The starting design was a 91-residue helical minibinder that lay with its first helix along a helical face of a bacteriocin immunity protein from Lactobacillaceae, supported by its third helix.

Target sequence: MVDKNEVIKVMKSLSLEMNKQHKNSQTAQYVEETLVELEKSEGVAFTGTLQYFLNRAPVVKLSDSITFTEKEKALWHEVRSFNDLGNNLMGVGL

Starting binder sequence: SKELKRVIKELRKAFWKNKEPLKLVFYIAVEIGKKEGGLSDDELHNKVLARKEFSEEDKKNMRKFYRLYKLFKRLSKEELGIDYDKEDDSN

The predicted pose of the binder on its target:
Amino acid sequence: MVDKNEVIKVMKSLSLEMNKQHKNSQTAQYVEETLVELEKSEGVAFTGTLQYFLNRAPVVKLSDSITFTEKEKALWHEVRSFNDLGNNLMGVGL
Amino acid sequence: SKELKRVIKELRKAFWKNKEPLKLVFYIAVEIGKKEGGLSDDELHNKVLARKEFSEEDKKNMRKFYRLYKLFKRLSKEELGIDYDKEDDSN
Repeated sequence: MVDKNEVIKVMKSLSLEMNKQHKNSQTAQYVEETLVELEKSEGVAFTGTLQYFLNRAPVVKLSDSITFTEKEKALWHEVRSFNDLGNNLMGVGL
Repeated sequence: SKELKRVIKELRKAFWKNKEPLKLVFYIAVEIGKKEGGLSDDELHNKVLARKEFSEEDKKNMRKFYRLYKLFKRLSKEELGIDYDKEDDSN
């Protein structure tokens, strides 16, 4: 299981930056909603919530016509790397 | 394109309607993937759905979801150059 505190830390940073750059975007709202859910969850529920986000977020982002700044891209990449740490090369978290 | 936009709409609906079953599917997939590295996506999908926690209706819905998600990944790669299996947003 990934480190909850580290995931929350990076998700908070991403949420703050997106609310600065893309405040009313669907993607920013989804990141914030997921952060709240992750903070309330532990164990199986935390892992499931994180993986659900990792698989759904690209779909939300693609539908949302926004362009990430370099800072947002870096934070987005850090969040997605929690799925790839020590996992098989399928990379998708599924 | 028109097909990708349709698939995005359908996939967003499928995520919303199947939120709790999908969380369990994804959790189990992570656990199996950790134990049995080297599985293809299809092998992992089939192993997850073989678990007794899933009814035949759940399996049907998840197979539909899996096909739709694979289509999304393929169209994203073909139309936008985004490869969710390998590469993140490029830098």

At the center, binder Phe15, Leu22 and Phe26 gathered around target Tyr52. On one side, binder Lys19 and Lys23 formed salt bridges with target Glu37. On the other, binder Ile8, Leu11, Phe72 and Leu80 covered the hydrophobic patch at target Val59 and Leu62. All structures and binding changes described here were computed, not measured, and reflect how a model judged each variant's predicted interface. Each variant was built on the running best, initially the starting design, and compared with it.

The first variant combined Arg12→Ser and Phe15→Trp in binder helix 1. Arg12 had hydrogen-bonded to target Gln26 and Ser63, close to the like-charged Arg56, while Phe15 lay against target Tyr52, Asn55 and Arg56. Predicted binding was reduced. Serine only grazed target Val59, and tryptophan reached Val59 but lost the backbone hydrogen bond to Tyr52. The lost polar contacts may have outweighed the added packing.

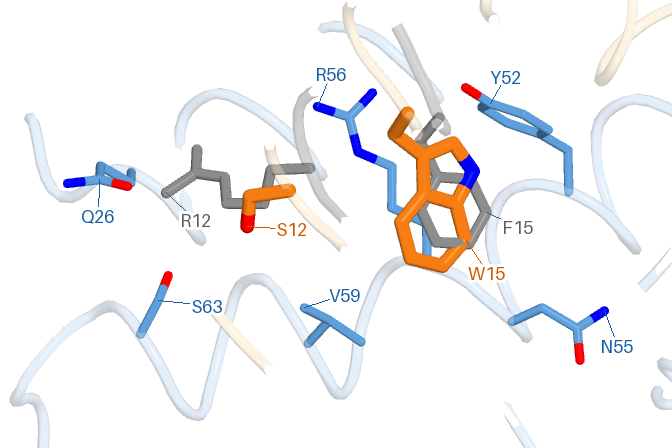
Phe15→Trp and Arg12→Ser, with old side chains in gray, new ones in orange, and target residues including Tyr52, Arg56 and Val59 in blue. Only one of the repeated predictions is pictured each time, with dashes for its possible hydrogen bonds; some don't hold up in repeat predictions, and the text doesn't count them.

Lys23→Arg changed a partner of target Glu37, while Asp41→Asn changed a helix 2 residue resting on target Met90. The pair was predicted to be tolerated, with no clear gain, and was not kept. Arginine retained the salt bridge but lost contact with target Thr49, and asparagine merely brushed the target's C-terminal loop. Either positive side chain seemed able to serve Glu37.

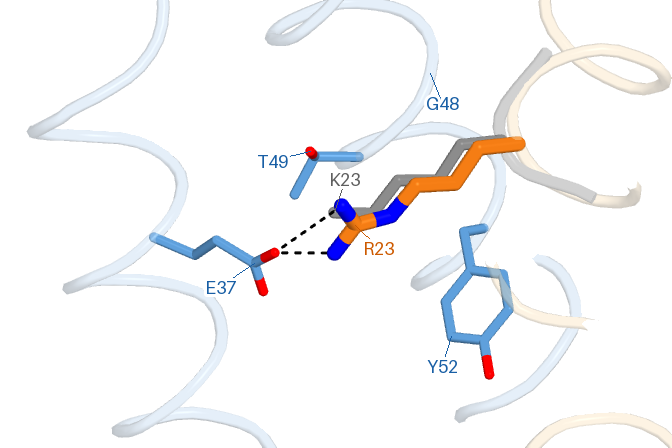
Lys23→Arg beside target Glu37, Gly48, Thr49 and Tyr52.

Next, Arg12→Tyr was paired with Phe26→Gln, which replaced a ring lying across target Gln51, Tyr52 and Asn55. By the model, this variant was less likely to bind. Glutamine held only the Gln51 contact, and tyrosine made glancing contacts without arginine's hydrogen bonds. A flexible amide probably covered this surface less well than a flat ring.

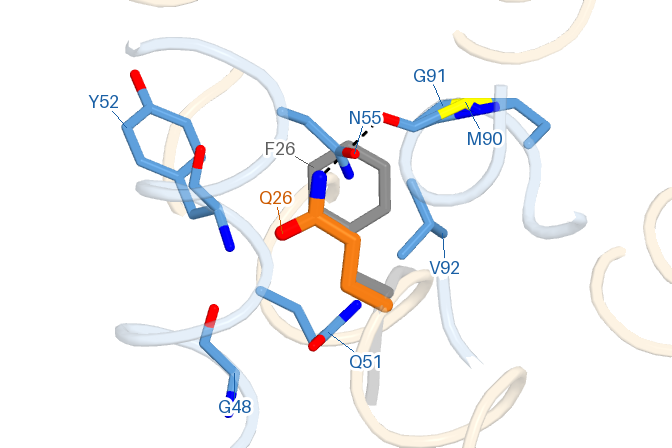
Phe26→Gln near target Gln51, Tyr52 and Asn55.

Lys23→Glu reversed the charge facing target Glu37, and Phe26→Leu placed an aliphatic side chain where the ring had met target Tyr52. Together they were predicted to diminish binding sharply. The model could not place the binder reliably, so no new contacts could be read. Repulsion from Glu37 was a plausible cause, perhaps compounded by loss of the ring.

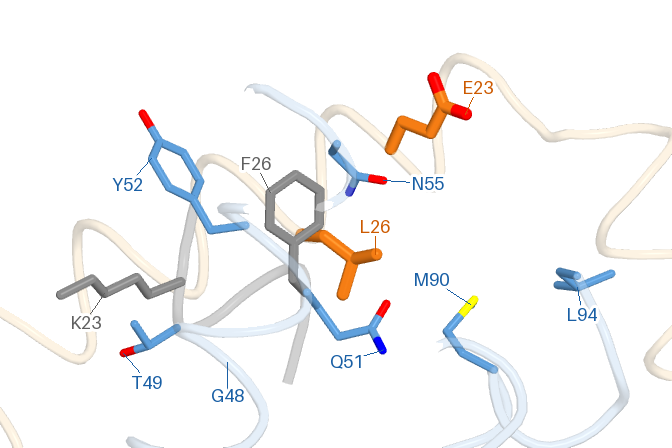
Phe26→Leu and Lys23→Glu with target Gly48, Thr49, Gln51 and Tyr52.

Lys23→Thr came with Leu39→Met. Besides making its salt bridge, the lysine had stretched over target Gly48, Thr49 and Tyr52, whereas Leu39, in a binder loop, scarcely met target Asn88. Predicted binding was greatly reduced, and no dependable binding mode emerged. Threonine is short and neutral, which suggested that losing lysine's reach and charge could be costly even without repulsion, although the methionine may have contributed.

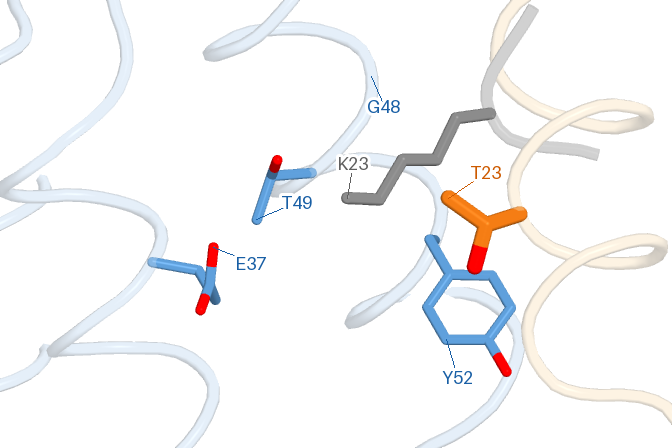
Lys23→Thr among target Glu37, Gly48, Thr49 and Tyr52.

Leu11→Phe and Phe15→Tyr enlarged neighbors one helical turn apart, which had rested on target Val59 and around target Tyr52, respectively. The combination was predicted to be severely damaging. The binder's position became uncertain, leaving crowding against the target helix as a possible but unconfirmed explanation.

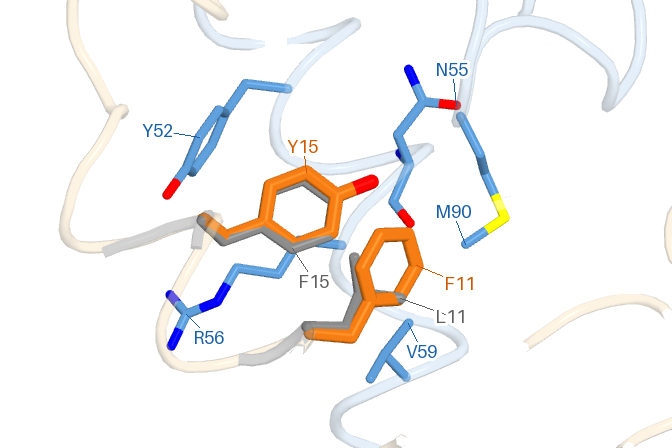
Phe15→Tyr and Leu11→Phe with target Tyr52, Asn55, Arg56 and Val59.

Arg12→Asn was tried alongside Val25→Tyr. The arginine had bonded to target Gln26 and Ser63 while sitting near Arg56, and the valine had made no consistent contact. This variant was predicted to boost binding and became the running best. Asparagine lightly touched target Arg56, Val59, Val60 and Ser63, and tyrosine found no regular partner, so new contacts explained little. Relief of repulsion from Arg56 may have helped. Serine and tyrosine at position 12 had also removed that charge, however, so either their companion substitutions masked the benefit or the gain arose in another way.

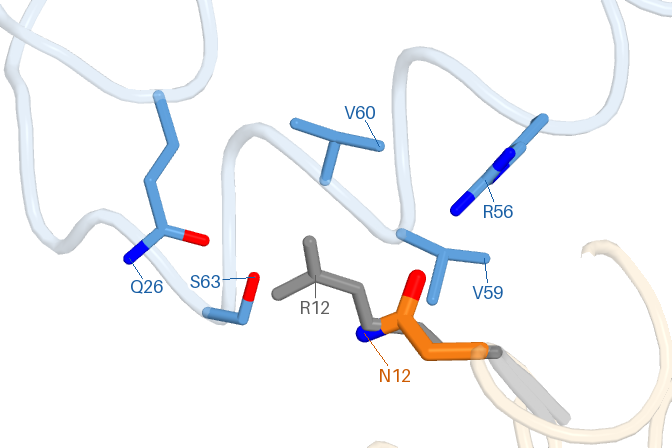
Arg12→Asn near target Gln26, Arg56, Val59 and Ser63.

With Asn12 and Tyr25 carried forward, Phe15→Lys and Lys23→Glu replaced the ring beside target Arg56 and the lysine paired with target Glu37. The model rated this variant far less likely to bind and found no convincing placement for it. Each substitution would have put like charges together, a likely reason for the decline.

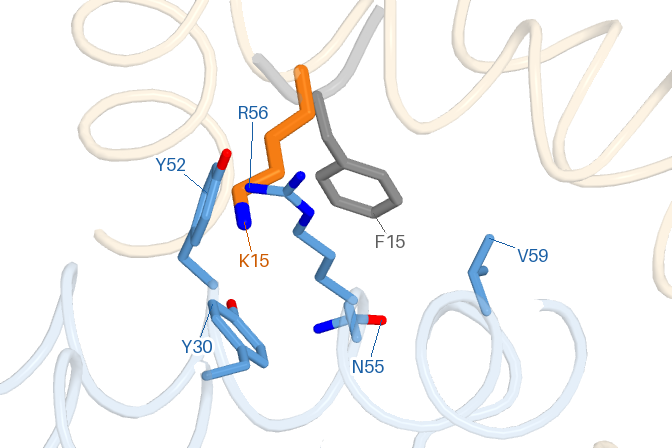
Phe15→Lys, with the variant superimposed on the earlier design's pose, near target Tyr52, Asn55 and Arg56.

Lys19→Leu altered the other partner of target Glu37, and Asn91→Glu altered the binder's terminal residue, which had leaned on target Leu94. These substitutions were expected to hurt binding. Leucine still met target Tyr52 but could not form the salt bridge, while glutamate only skimmed target Gly93 and Leu94. Hydrophobic contact alone appeared insufficient at position 19, though the terminal change could also have mattered.

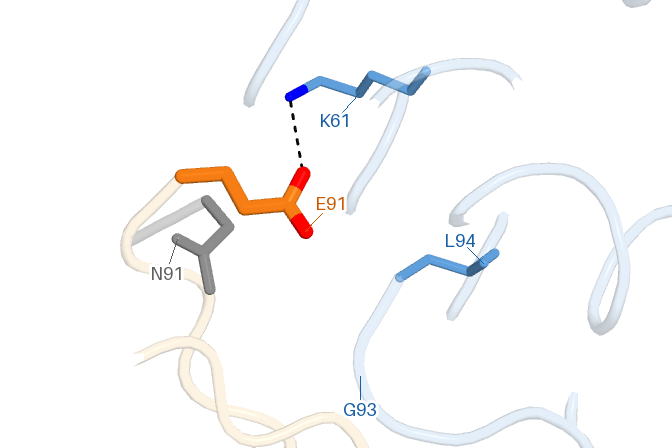
Asn91→Glu with target Lys61, Gly93 and Leu94.

Phe15→Trp, at the site beside target Tyr52, returned with Leu44→Phe, which replaced a helix 2 contact with target Leu89. Predicted binding fell steeply. The binder shifted on the target, with tryptophan again reaching target Val59 and the new phenylalanine meeting target Asn88 in place of Leu89. The added bulk may have been impossible to fit in the original orientation.

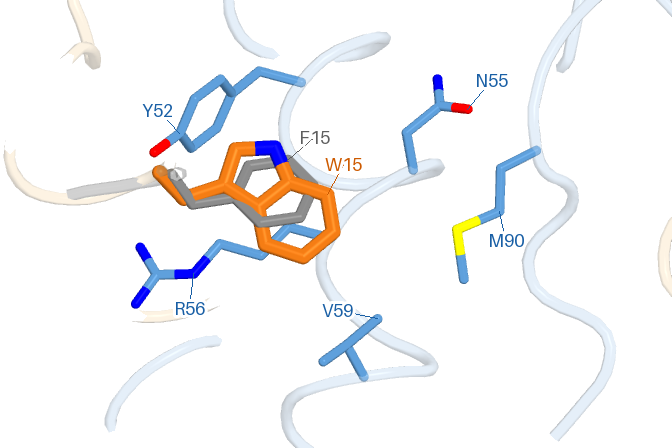
Phe15→Trp among target Tyr52, Asn55, Arg56, Val59 and Met90.

Trp16→Glu and Phe65→Ile exchanged aromatic residues in helices 1 and 3. The tryptophan had only brushed target Tyr52 and Arg56, and the phenylalanine had no persistent target contact. The pair was predicted to be advantageous, and both substitutions joined the running best. Glu16 formed a salt bridge with target Arg56, which now also hydrogen-bonded to binder Asn12, and Ile65 settled against target Met90. Charge pairing and hydrophobic packing both plausibly contributed, but their shares could not be separated.

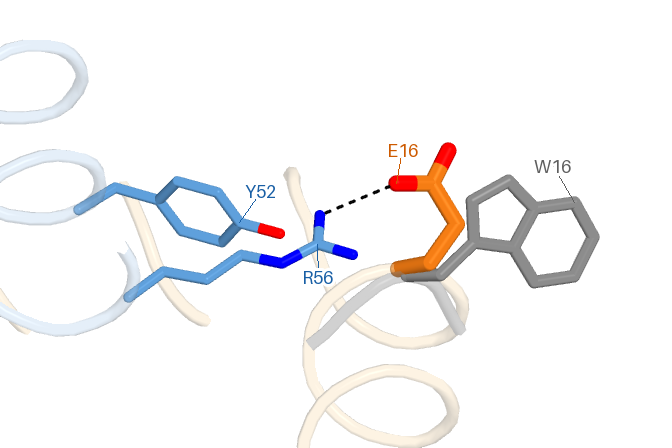
Trp16→Glu beside target Tyr52 and Arg56.

Phe15→Arg and Phe26→Ile replaced both rings flanking target Tyr52, with Phe26 by now also touching target Leu89 and Met90. The change was expected to hurt binding badly. No trustworthy arrangement of the complex was found. Loss of aromatic packing, together with a positive charge near target Arg56, offered a reasonable explanation.

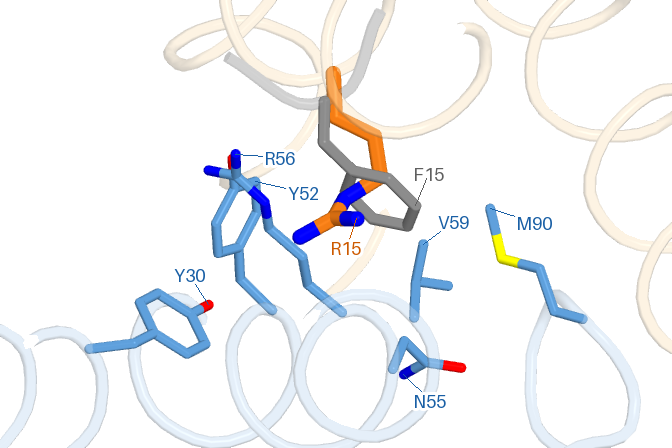
Phe15→Arg, with the variant overlaid on the earlier design's pose, near target Tyr52, Asn55 and Arg56.

Asn12→Asp changed a hydrogen-bond partner of target Arg56, and Phe15→Ser changed the ring spanning target Tyr52, Asn55 and Arg56. This variant was predicted to diminish binding. Aspartate made a salt bridge with Arg56, while serine kept the backbone hydrogen bond to Tyr52 but no longer reached Asn55. The extra charge pair apparently did not make up for the much smaller side chain at position 15.

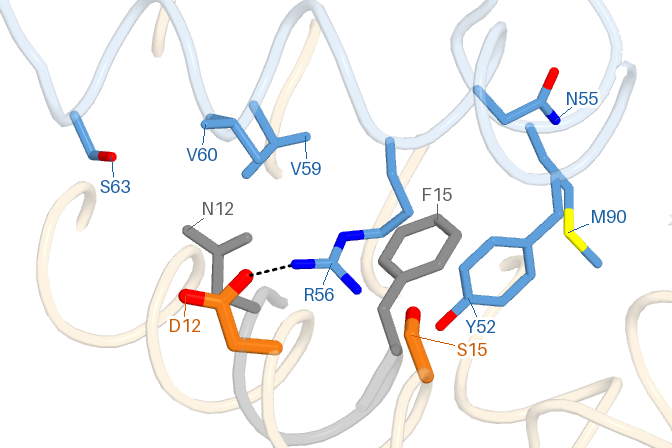
Phe15→Ser and Asn12→Asp with target Tyr52, Asn55, Arg56 and Val59.

Ile65→Trp enlarged the residue on target Met90, and Asp85→Ser changed a loop residue that faintly touched target Gly91. Predicted binding was essentially unchanged, so the running best stood. Neither new side chain held a lasting target contact, but binder Leu39 gained a backbone hydrogen bond to target Asn88, and binder Asp41 met target Leu89. Such adjustments may have offset the loss, or the Met90 contact may have mattered little.

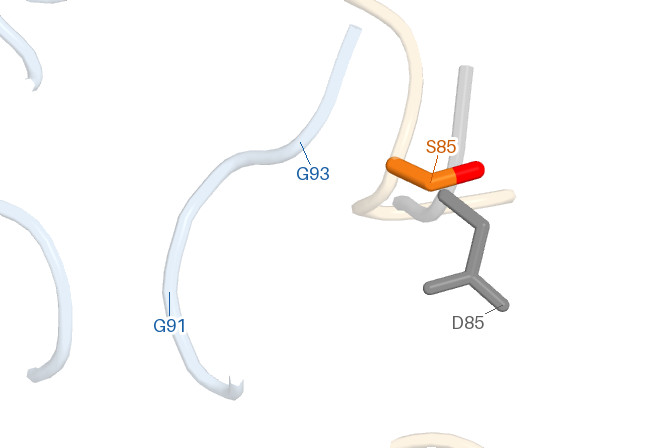
Asp85→Ser near target Gly91 and Gly93.

Tyr84→Phe and Asn91→Gln both lay in the binder's tail. Tyr84 had rested on target Pro58 and shared a backbone hydrogen bond with Gly93, while Asn91 hardly reached target Lys61 and Trp76. The pair was predicted to be neutral and was not carried forward. Phenylalanine contacted target Pro58, Leu62 and Leu94, and glutamine had no stable partner. The tyrosine hydroxyl therefore seemed dispensable.

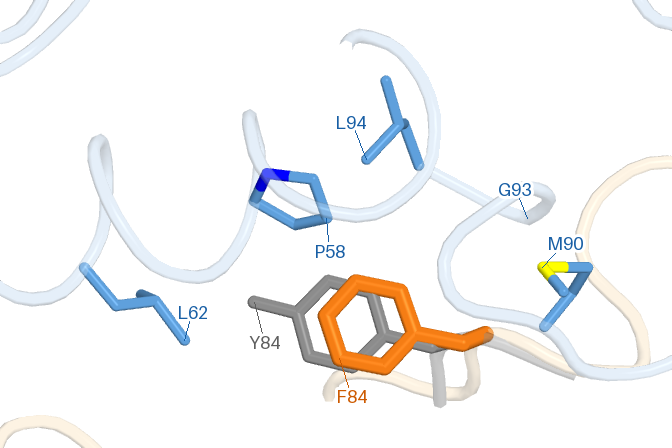
Tyr84→Phe with target Pro58, Leu62, Gly93 and Leu94.

Phe26→Ile was combined with Lys34→Ala. The ring had linked target Gln51, Tyr52 and Asn55 with the loop residues Leu89 and Met90, and the lysine had lain against target Asp84. By the model, this variant was much less likely to bind. The binder moved, leaving isoleucine on target Gln51, Tyr52 and Leu94 and alanine without a steady contact, while binder Asn12 lost its hydrogen bonds to target Arg56. Changes at one end of helix 1 seemed to have unsettled contacts along its length.

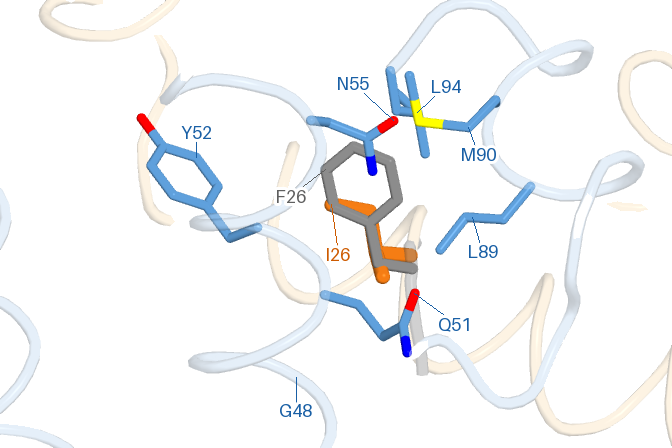
Phe26→Ile among target Gln51, Tyr52, Asn55, Leu89 and Met90.

The best design overall carried Arg12→Asn, Trp16→Glu, Val25→Tyr and Phe65→Ile. Its predicted binding was greatly improved over the start, and its interface was modelled with confidence, with binder Tyr25 now resting on target Leu89.

Final binder sequence: SKELKRVIKELNKAFEKNKEPLKLYFYIAVEIGKKEGGLSDDELHNKVLARKEFSEEDKKNMRKIYRLYKLFKRLSKEELGIDYDKEDDSN

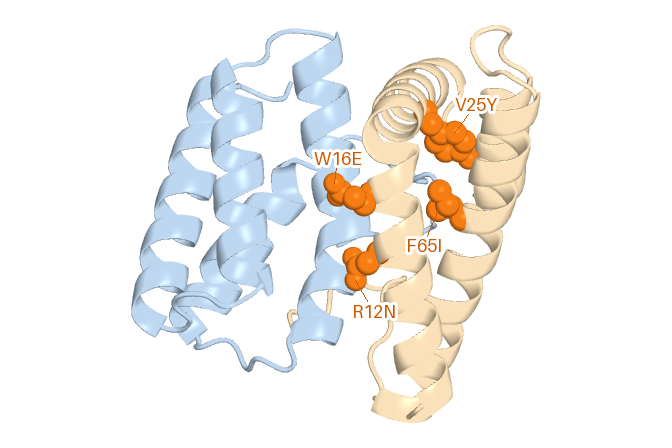
The whole final complex, with the target in pale blue, the binder in pale orange and the side chains that differ from the start as orange spheres.

Because substitutions came in pairs, the preferences of individual positions remained inferences. The predictions favored an interface carried by helix 1, with phenylalanines at binder positions 15 and 26 flanking target Tyr52. Every variant that replaced either ring fared worse, even when the replacement was aromatic. They also favored long, positive side chains facing target Glu37, with lysine at binder position 19 and lysine or arginine at 23. Near target Arg56, the preferred arrangement was a neutral hydrogen-bonding residue at binder position 12 and an acidic one at 16.

Around this core, the favored design kept hydrophobic cover over target Pro58, Val59 and Leu62 and reached target Leu89 and Met90, with some latitude at binder position 65 and in the tail. The predictions argued against placing like charges opposite target Glu37 or Arg56, giving up the salt bridges to Glu37, and either enlarging or trimming the binder's central phenylalanines.